Shaping a nanobody against a Rieske domain protein

The target, a Rieske domain-containing protein from an Ignavibacteria bacterium: MSSVENFVKICKVSDLPERKGVRVEIEEHDLAIFKIGTEIFVISNICPHNHTSQMFNGHLNNYSISCPVHGWIFDLRTGKTLSNNSNIKTYEIKIEDDYLFVKLPKSYYKW

The starting binder, a nanobody of 113 residues: QVQLVESGGGLVQPGRSLRLSCAASGYDSPILRMAWYRQAPGKQRELVASIYRSGSADYADSVKGRFTISRDNGKNTVYLQMNSLKPEDTAVYYCNVFLTGYWGQGTQVTVSS

A model of the two together, with the target as the first chain:
Amino acid sequence: MSSVENFVKICKVSDLPERKGVRVEIEEHDLAIFKIGTEIFVISNICPHNHTSQMFNGHLNNYSISCPVHGWIFDLRTGKTLSNNSNIKTYEIKIEDDYLFVKLPKSYYKW
Amino acid sequence: QVQLVESGGGLVQPGRSLRLSCAASGYDSPILRMAWYRQAPGKQRELVASIYRSGSADYADSVKGRFTISRDNGKNTVYLQMNSLKPEDTAVYYCNVFLTGYWGQGTQVTVSS
Repeated sequence: MSSVENFVKICKVSDLPERKGVRVEIEEHDLAIFKIGTEIFVISNICPHNHTSQMFNGHLNNYSISCPVHGWIFDLRTGKTLSNNSNIKTYEIKIEDDYLFVKLPKSYYKW
Repeated sequence: QVQLVESGGGLVQPGRSLRLSCAASGYDSPILRMAWYRQAPGKQRELVASIYRSGSADYADSVKGRFTISRDNGKNTVYLQMNSLKPEDTAVYYCNVFLTGYWGQGTQVTVSS
């Protein structure tokens, strides 16, 4: 069954820097976007440990991203922590004509 | 601290032009997309135009062909060239880091004879 969630057009893929996170805030969603070669990953920018908005500034090592505040490490592909603590949210994406779209949860308000 | 400062508003006659500017500072990531919104009295704020870092732009139908959005990435500044202004363009114009809570204080544009 298809989700009622909407894909939101965020940016051009070609505007994203290689292996450096970019912060995007969309309504209540605070996102960190990473481009690694041809792959793009979108995770919550909010570290679940201390709720800081710093994941886009994390240290990237292969597909692992570490929060710069206290060093918690997450897999960009799955959101799972390498230490079996709280996971970080990942987001479904699609790419059409060099545009990145992110699937966001349904808003509480339908306007 | 993120600041967005709009300028360039004023009172003009129908058919004339204005150029708005908005300088953004304090954003701690590259700004991928910037936007101009407007709000007339008693109405909801509406998107006027947005521009990607590459310079590609989207426009509301009501302003296509009359308004041009542009940006200077080195200065984190976005511009709105508003030509052939109509009374229905009267509003407070706000710049915004697209889809964020970061807004300027607005600049008034009034089109009246």

Residues are numbered sequentially along each chain, not by an antibody scheme. The site is built mainly from the target's strand residues V8 to K12 and V22 to I26, with D15, L16, P17, E27, F56, Y99 and W111 around them. It mixes nonpolar side chains with charges of both signs.

The binder starts with CDR1 against target K9, C11, V22, R23 and F56, CDR2 against target C11, K12, D15 and Y99, and CDR3 along target E25 to E27. All the structures and effects on binding described here come from computer prediction, not from laboratory measurement. Each variant is made from the best design so far and compared with it.

The L32I/T100R variant's predicted affinity for the target decreases. In the starting design, binder L32 rests on target C11 and V22, and binder T100 lies against target E25. The variant cannot be placed on the target with confidence, so there are no new contacts to read, and either swap could be responsible.

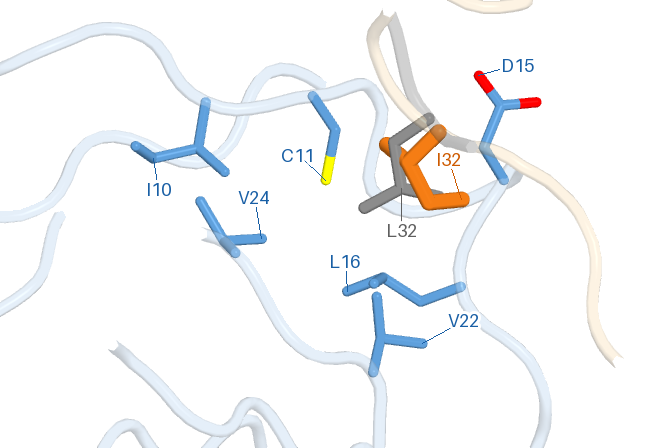
L32I is shown near target C11, L16 and V22, with the old side chain gray, the new one orange and target residues blue. Here and below, any dashes link polar atoms that lie close in one sampled model; the discussion ignores those that don't recur across predictions.

Swapping in L32H/S54G is expected to leave the nanobody a far weaker binder. Histidine brings a polar ring to the nonpolar contact with target C11 and V22. Glycine may loosen CDR2 where the backbone of binder S54 hydrogen-bonds to target D15. Both explanations are inferences, since no reliable complex emerges.

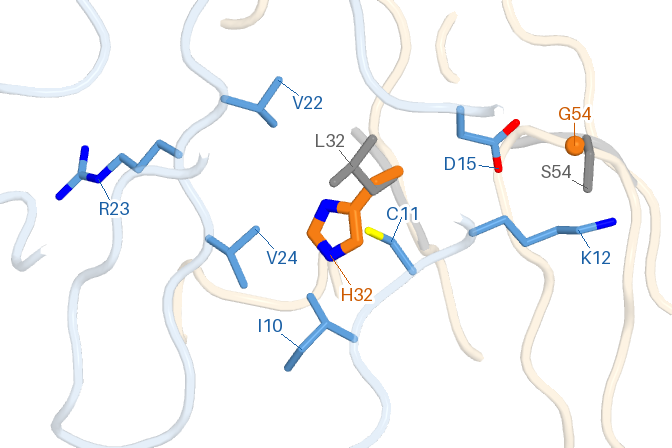
L32H/S54G is overlaid on the earlier pose, near target C11, D15 and V22.

On this prediction, S29G/R33W would make binding weaker. Binder S29 hydrogen-bonds to the backbone of target R23, and binder R33 to the backbone of target K9. Glycine removes the hydroxyl, while tryptophan replaces a flexible, charged donor with a bulky ring. Those bonds plausibly suffer, though the variant's placement is uncertain.

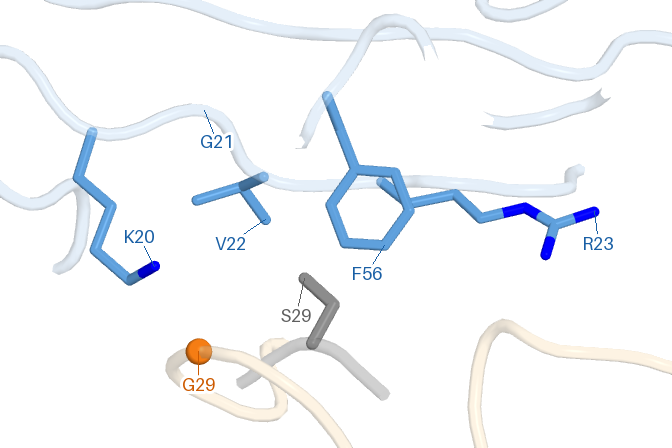
S29G is shown beside target V22, R23 and F56.

S29D against the best design so far, still the starting one: weaker predicted binding. An aspartate near target R23 might seem attractive, but the serine bonds to that residue's backbone and also lies against target F56. A charge may suit such a snug spot poorly, although there is no dependable pose to confirm it.

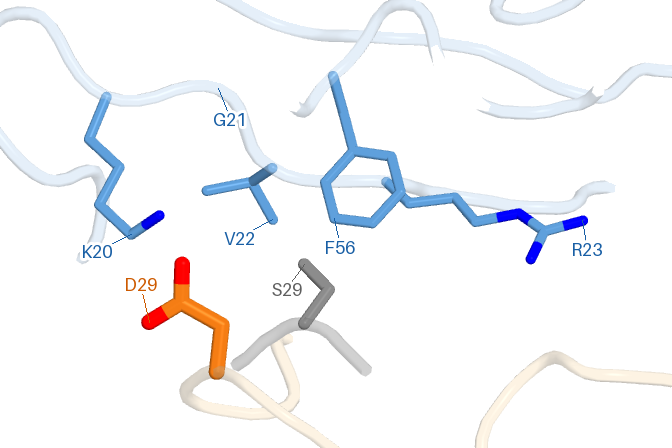
S29D is overlaid on the earlier pose, beside target R23 and F56.

The P30I variant's predicted affinity increases greatly. Binder P30 only grazes target V22, whereas isoleucine settles against it, and binder L32 now reaches target L16 as well. The likely gain is a more continuous nonpolar patch, perhaps helped by releasing the backbone from proline's ring. P30I is carried forward.

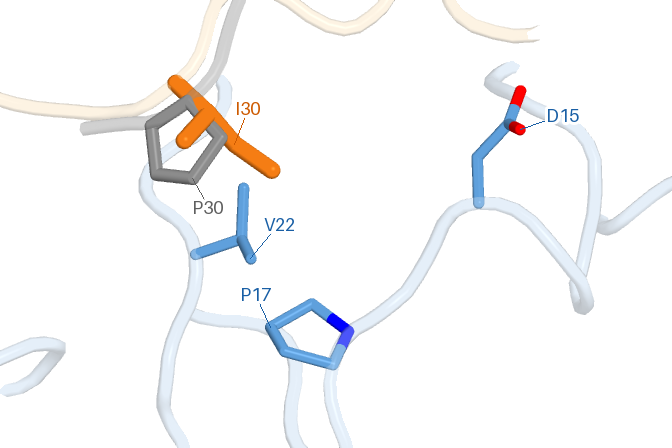
P30I is shown with target D15, P17 and V22.

Swapping in F98W is predicted to give a weaker binder. Like the phenylalanine, the tryptophan only brushes target K9 and E25, so its extra bulk buys no real contact. Meanwhile binder Y52 loses its packing against target K12, which may account for the cost.

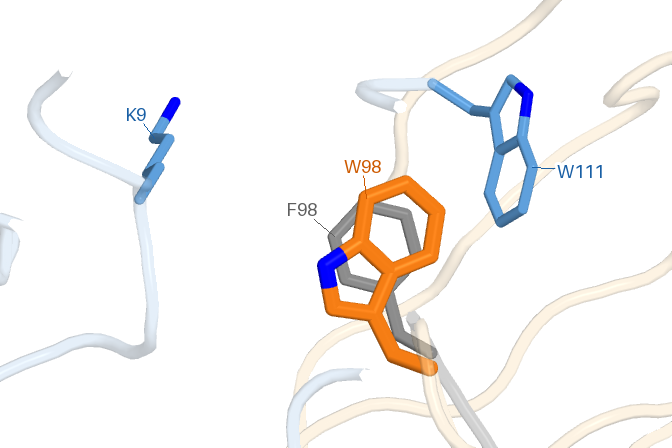
F98W is shown with target K9 and W111.

As modelled, R53L/S56G would make binding stronger. Binder L53 keeps the arginine's packing and backbone hydrogen bond with target D15, so those contacts need no positive charge. G56 gives up the serine's hydrogen bond to target K12, but binder S54 gains bonds to target K12 and D15, and the backbone of binder G55 also bonds to that lysine. Glycine may let the turn settle into this arrangement, though neither swap is tested alone. Both join P30I in the best design so far.

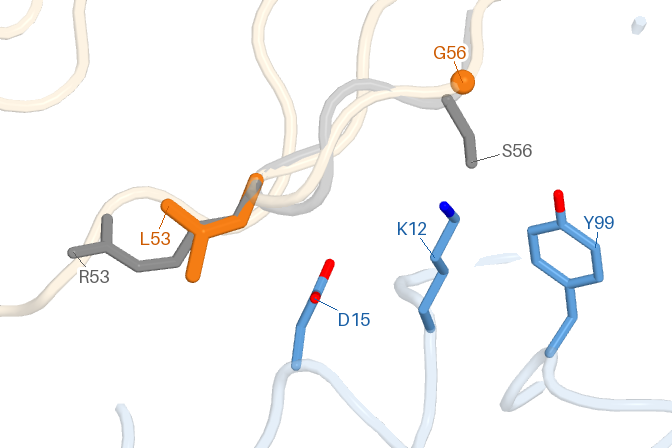
R53L/S56G is shown with target K12, D15 and Y99.

S50I/D58R against the best design so far: far weaker, by prediction. Binder S50 has no consistent contact with the target, and binder D58 only skims target K9. Arginine would put a positive charge near that lysine, and isoleucine might disturb the nanobody's own packing. With no trustworthy pose, the cause stays open.

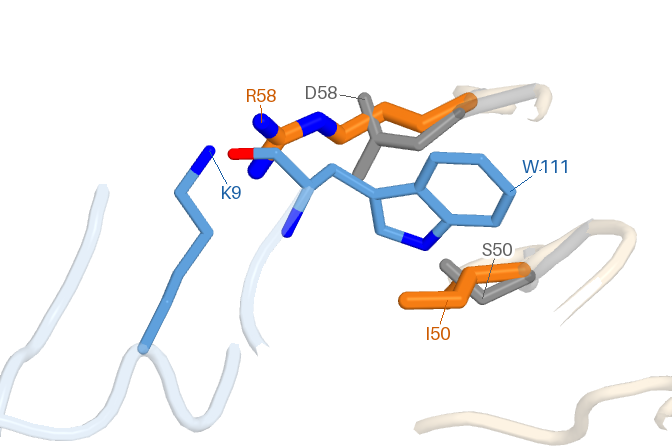
S50I/D58R is overlaid on the earlier pose, near target K9 and W111.

The S29N/Y52F variant's computed affinity decreases. Locally, little seems lost: binder N29 keeps the serine's contacts, and binder F52 still lies on target C11, K12 and Y99 while adding K9. Binder I30 even reaches target P17. However, binder D28 loses its salt bridge to target R23 and its packing on target F56. A conservative swap may therefore cost a neighbour its contacts while keeping its own.

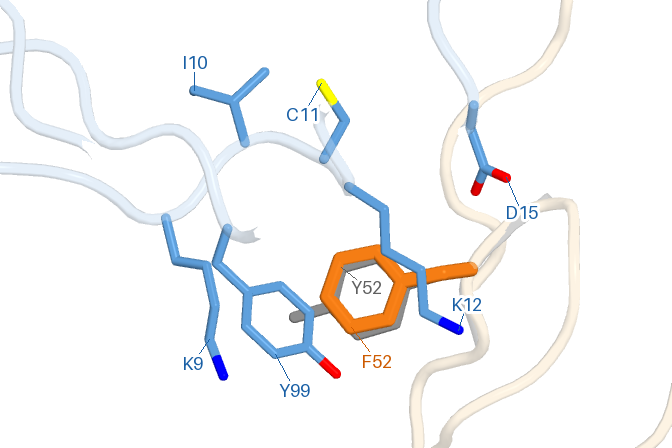
Y52F is shown among target K9, C11, K12 and Y99.

Swapping in L53H is expected to weaken binding. Histidine makes the same backbone hydrogen bond and packing contact with target D15 as leucine does, so the contacts do not explain the difference. Leucine stays.

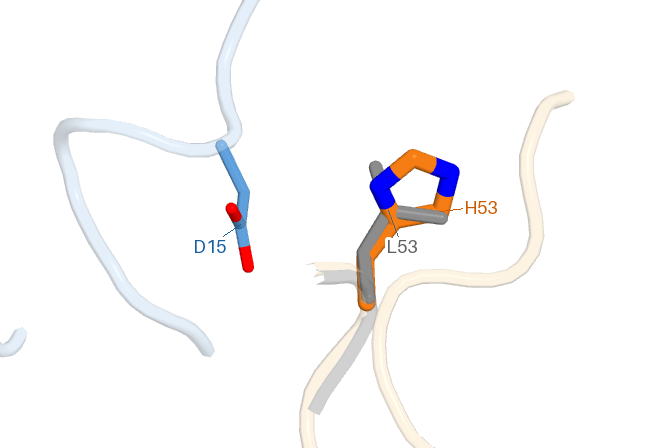
L53H is shown beside target D15.

On this prediction, S29L/L99Y would make binding far weaker. Binder L29 loses the serine's bond to target R23 and scarcely reaches target F56. The new tyrosine gives up the leucine's packing on target I26 and backbone bond with target E27, lying against target R23 instead. The whole nanobody shifts, separating binder D28 from target R23 and F56, and binder I30 from target V22. Either larger side chain could be driving the move.

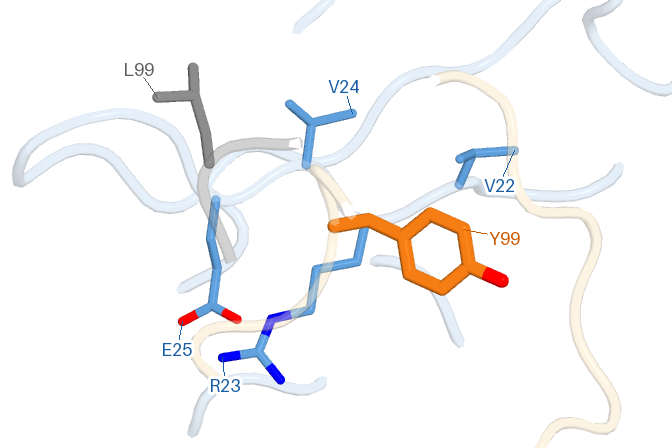
L99Y is shown near target V22 to E25, with the old binder overlaid on the new pose.

F98D against the best design so far: weaker modelled binding. The aspartate makes only glancing contact with target R23 to I26. Binder Y102 loses its hold on target E25, and binder R33 its bond to the backbone of target K9, although binder Y52 gains contact with that lysine. Binder F98 hardly meets the target itself, so its role may be to support the residues that do.

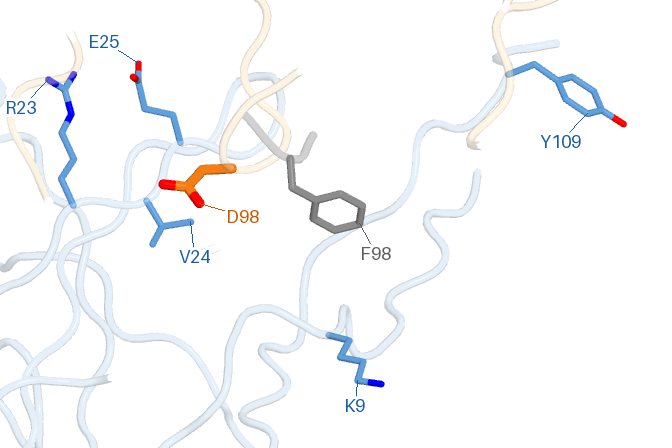
F98D is shown with target K9, R23, V24 and E25.

The L32H/S54P variant's predicted affinity falls sharply, and no convincing complex forms. By now binder L32 touches target C11, L16 and V22, while binder S54 bonds to target K12 and D15. Proline has neither a hydroxyl nor a backbone NH to offer. Both variants containing L32H fare very badly, which casts suspicion on histidine, but both also remove S54.

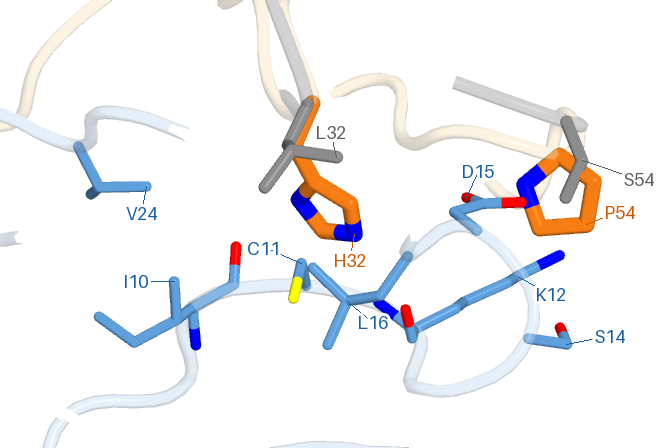
L32H/S54P is overlaid on the earlier pose, near target C11, K12, D15 and L16.

Swapping in S50Y/F98Y is predicted to leave a weaker binder. Binder Y50 finds no lasting contact, and binder Y98 merely grazes target E25. Elsewhere, binder R33 gains a bond to the backbone of target I10, but binder L32 parts from target L16. The added bulk seems to unsettle existing packing without supplying any of its own.

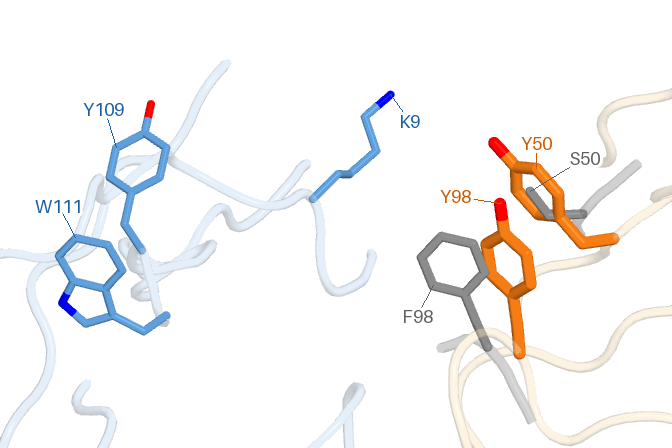
S50Y/F98Y is shown with target K9, Y109 and W111.

As computed, T100S/G101R would make binding stronger. Binder S100 lies against target E25 as the threonine did. Binder G101 had no stable contact, but R101 forms a salt bridge with the same glutamate. That charge pair is the likeliest source of the gain, although the serine's share is not isolated. Both swaps are carried forward.

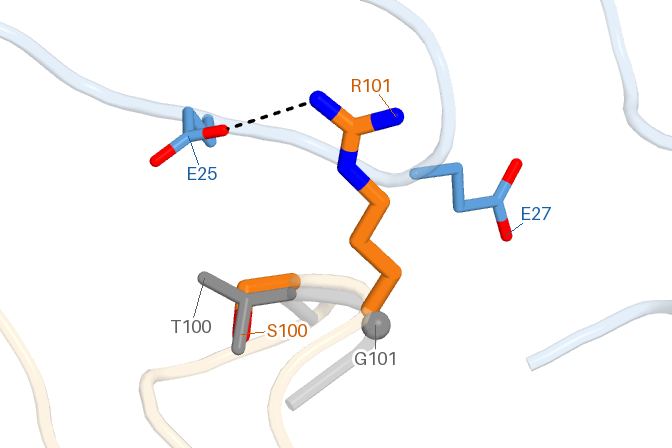
T100S/G101R is shown with target E25 and E27.

L99M/Y102L against this new best design so far: about equivalent in predicted binding. Binder M99 keeps the contact with target I26 and the backbone bond with target E27, and trades packing on target W111 for V8 and E27. Binder L102 loses the tyrosine's hydrogen bond and packing with target E25, while binder L32 gains contact with target D15. Gains and losses may cancel, or both positions may be tolerant. Neither swap is kept.

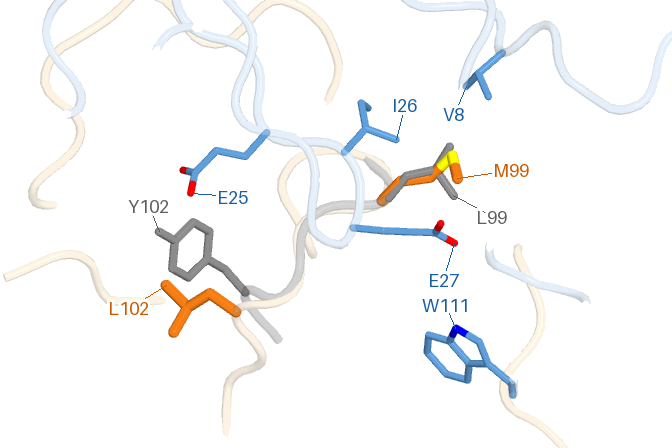
L99M/Y102L is shown with target V8, E25, I26, E27 and W111.

The Y52L/L53I variant's modelled affinity drops steeply. Binder L52 still meets target C11 and Y99 but no longer K12, and binder I53 touches target D15 without the backbone hydrogen bond. Binder S54 loses its bond to target K12 and its backbone bond to target D15, and binder L32 leaves target L16. A new salt bridge from binder D58 to target K9 does not compensate. The CDR2 bonding network appears to depend on side-chain shape at one or both positions.

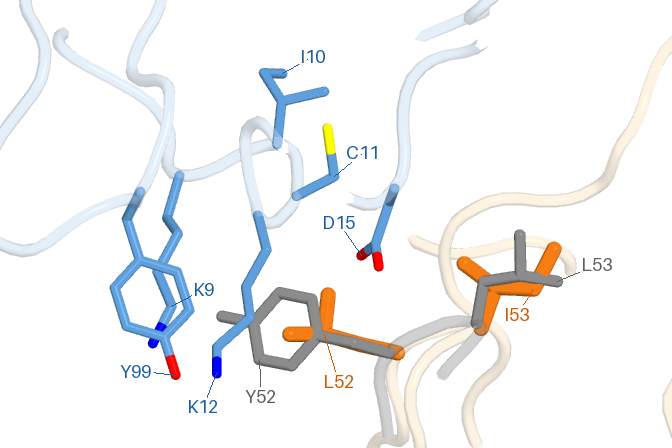
Y52L/L53I is shown with target C11, K12, D15 and Y99.

Swapping in L99G is expected to leave a roughly equally good binder. Packing on target I26 and W111 disappears with the side chain, but the backbone-to-backbone bond with target E27 survives. Binder Y52 and D58 pick up target K9, by packing and a salt bridge respectively. This suggests that the backbone matters more than the side chain here, though the new contacts may offset a loss. L99 is retained.

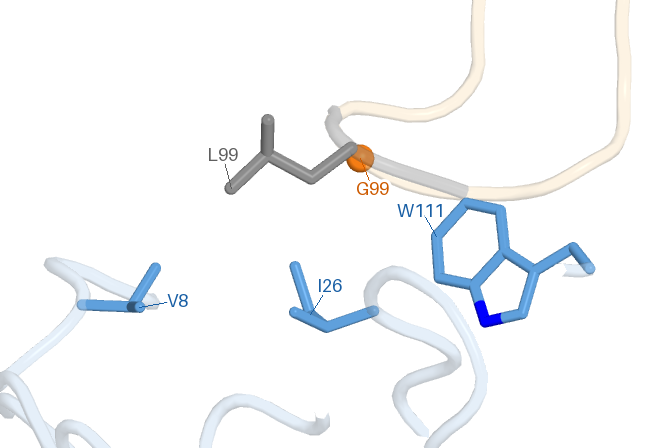
L99G is shown with target V8, I26 and W111.

On this prediction, I30S/S54D would make binding weaker. Binder S30 gives up the isoleucine's close fit on target V22. Binder D54 gains a salt bridge with target K12 but sits near the like charge of target D15, and binder G55 loses its backbone bond to the lysine. Lost packing and charge repulsion may both contribute.

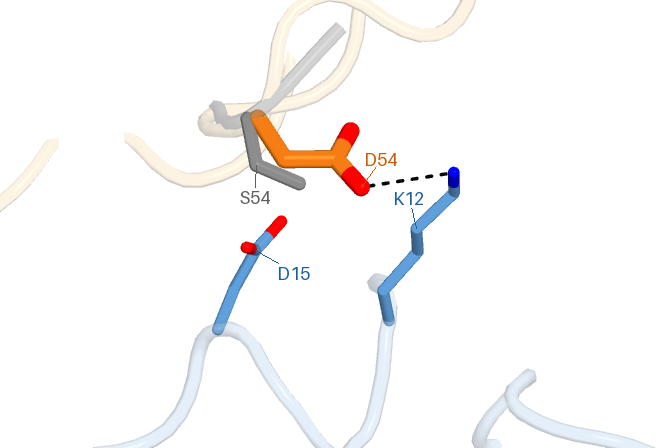
S54D is shown with target K12 and D15.

The best design overall carries P30I/R53L/S56G/T100S/G101R and is predicted to bind far better than the start, with a confidently modelled interface. Its sequence is: QVQLVESGGGLVQPGRSLRLSCAASGYDSIILRMAWYRQAPGKQRELVASIYLSGGADYADSVKGRFTISRDNGKNTVYLQMNSLKPEDTAVYYCNVFLSRYWGQGTQVTVSS

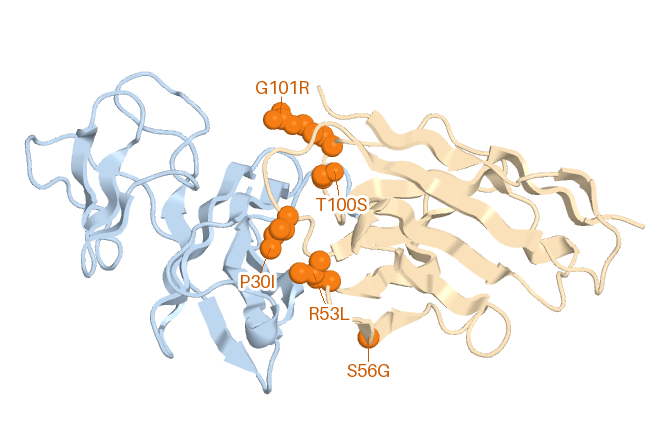
The final complex is shown with the target pale blue, the binder pale orange and the side chains that differ from the start as orange spheres.

In CDR1, the predictions favor aliphatic side chains, I30 and L32, on the target's nonpolar C11, L16 and V22 patch. I30 is the one improvement traced to a single swap. Beside them, they favor the small, neutral S29 at the backbone of target R23, the acidic D28 paired with that arginine, and R33 bonding to the backbone of target K9. Every variant that replaces binder S29 or L32 fares worse, though most also carry another swap.

In CDR2, they favor tyrosine at 52, leucine at 53 and a compact turn of S54, G55 and G56 facing target K12 and D15. Because these opposite charges lie close together, a neutral hydroxyl can bond to both, whereas a charged side chain risks repelling one.

In CDR3, they favor a positive R101 at target E25, flanked by S100 and Y102, and a backbone bond from binder position 99 to target E27. Leucine, methionine and glycine all appear at 99 in designs of similar predicted strength, while phenylalanine outperforms the alternatives tried at binder position 98. Overall, the predictions argue against polar groups on the nonpolar patch, extra bulk at binder positions 29, 50 and 98, and swaps that gain a local contact while breaking those of their neighbours.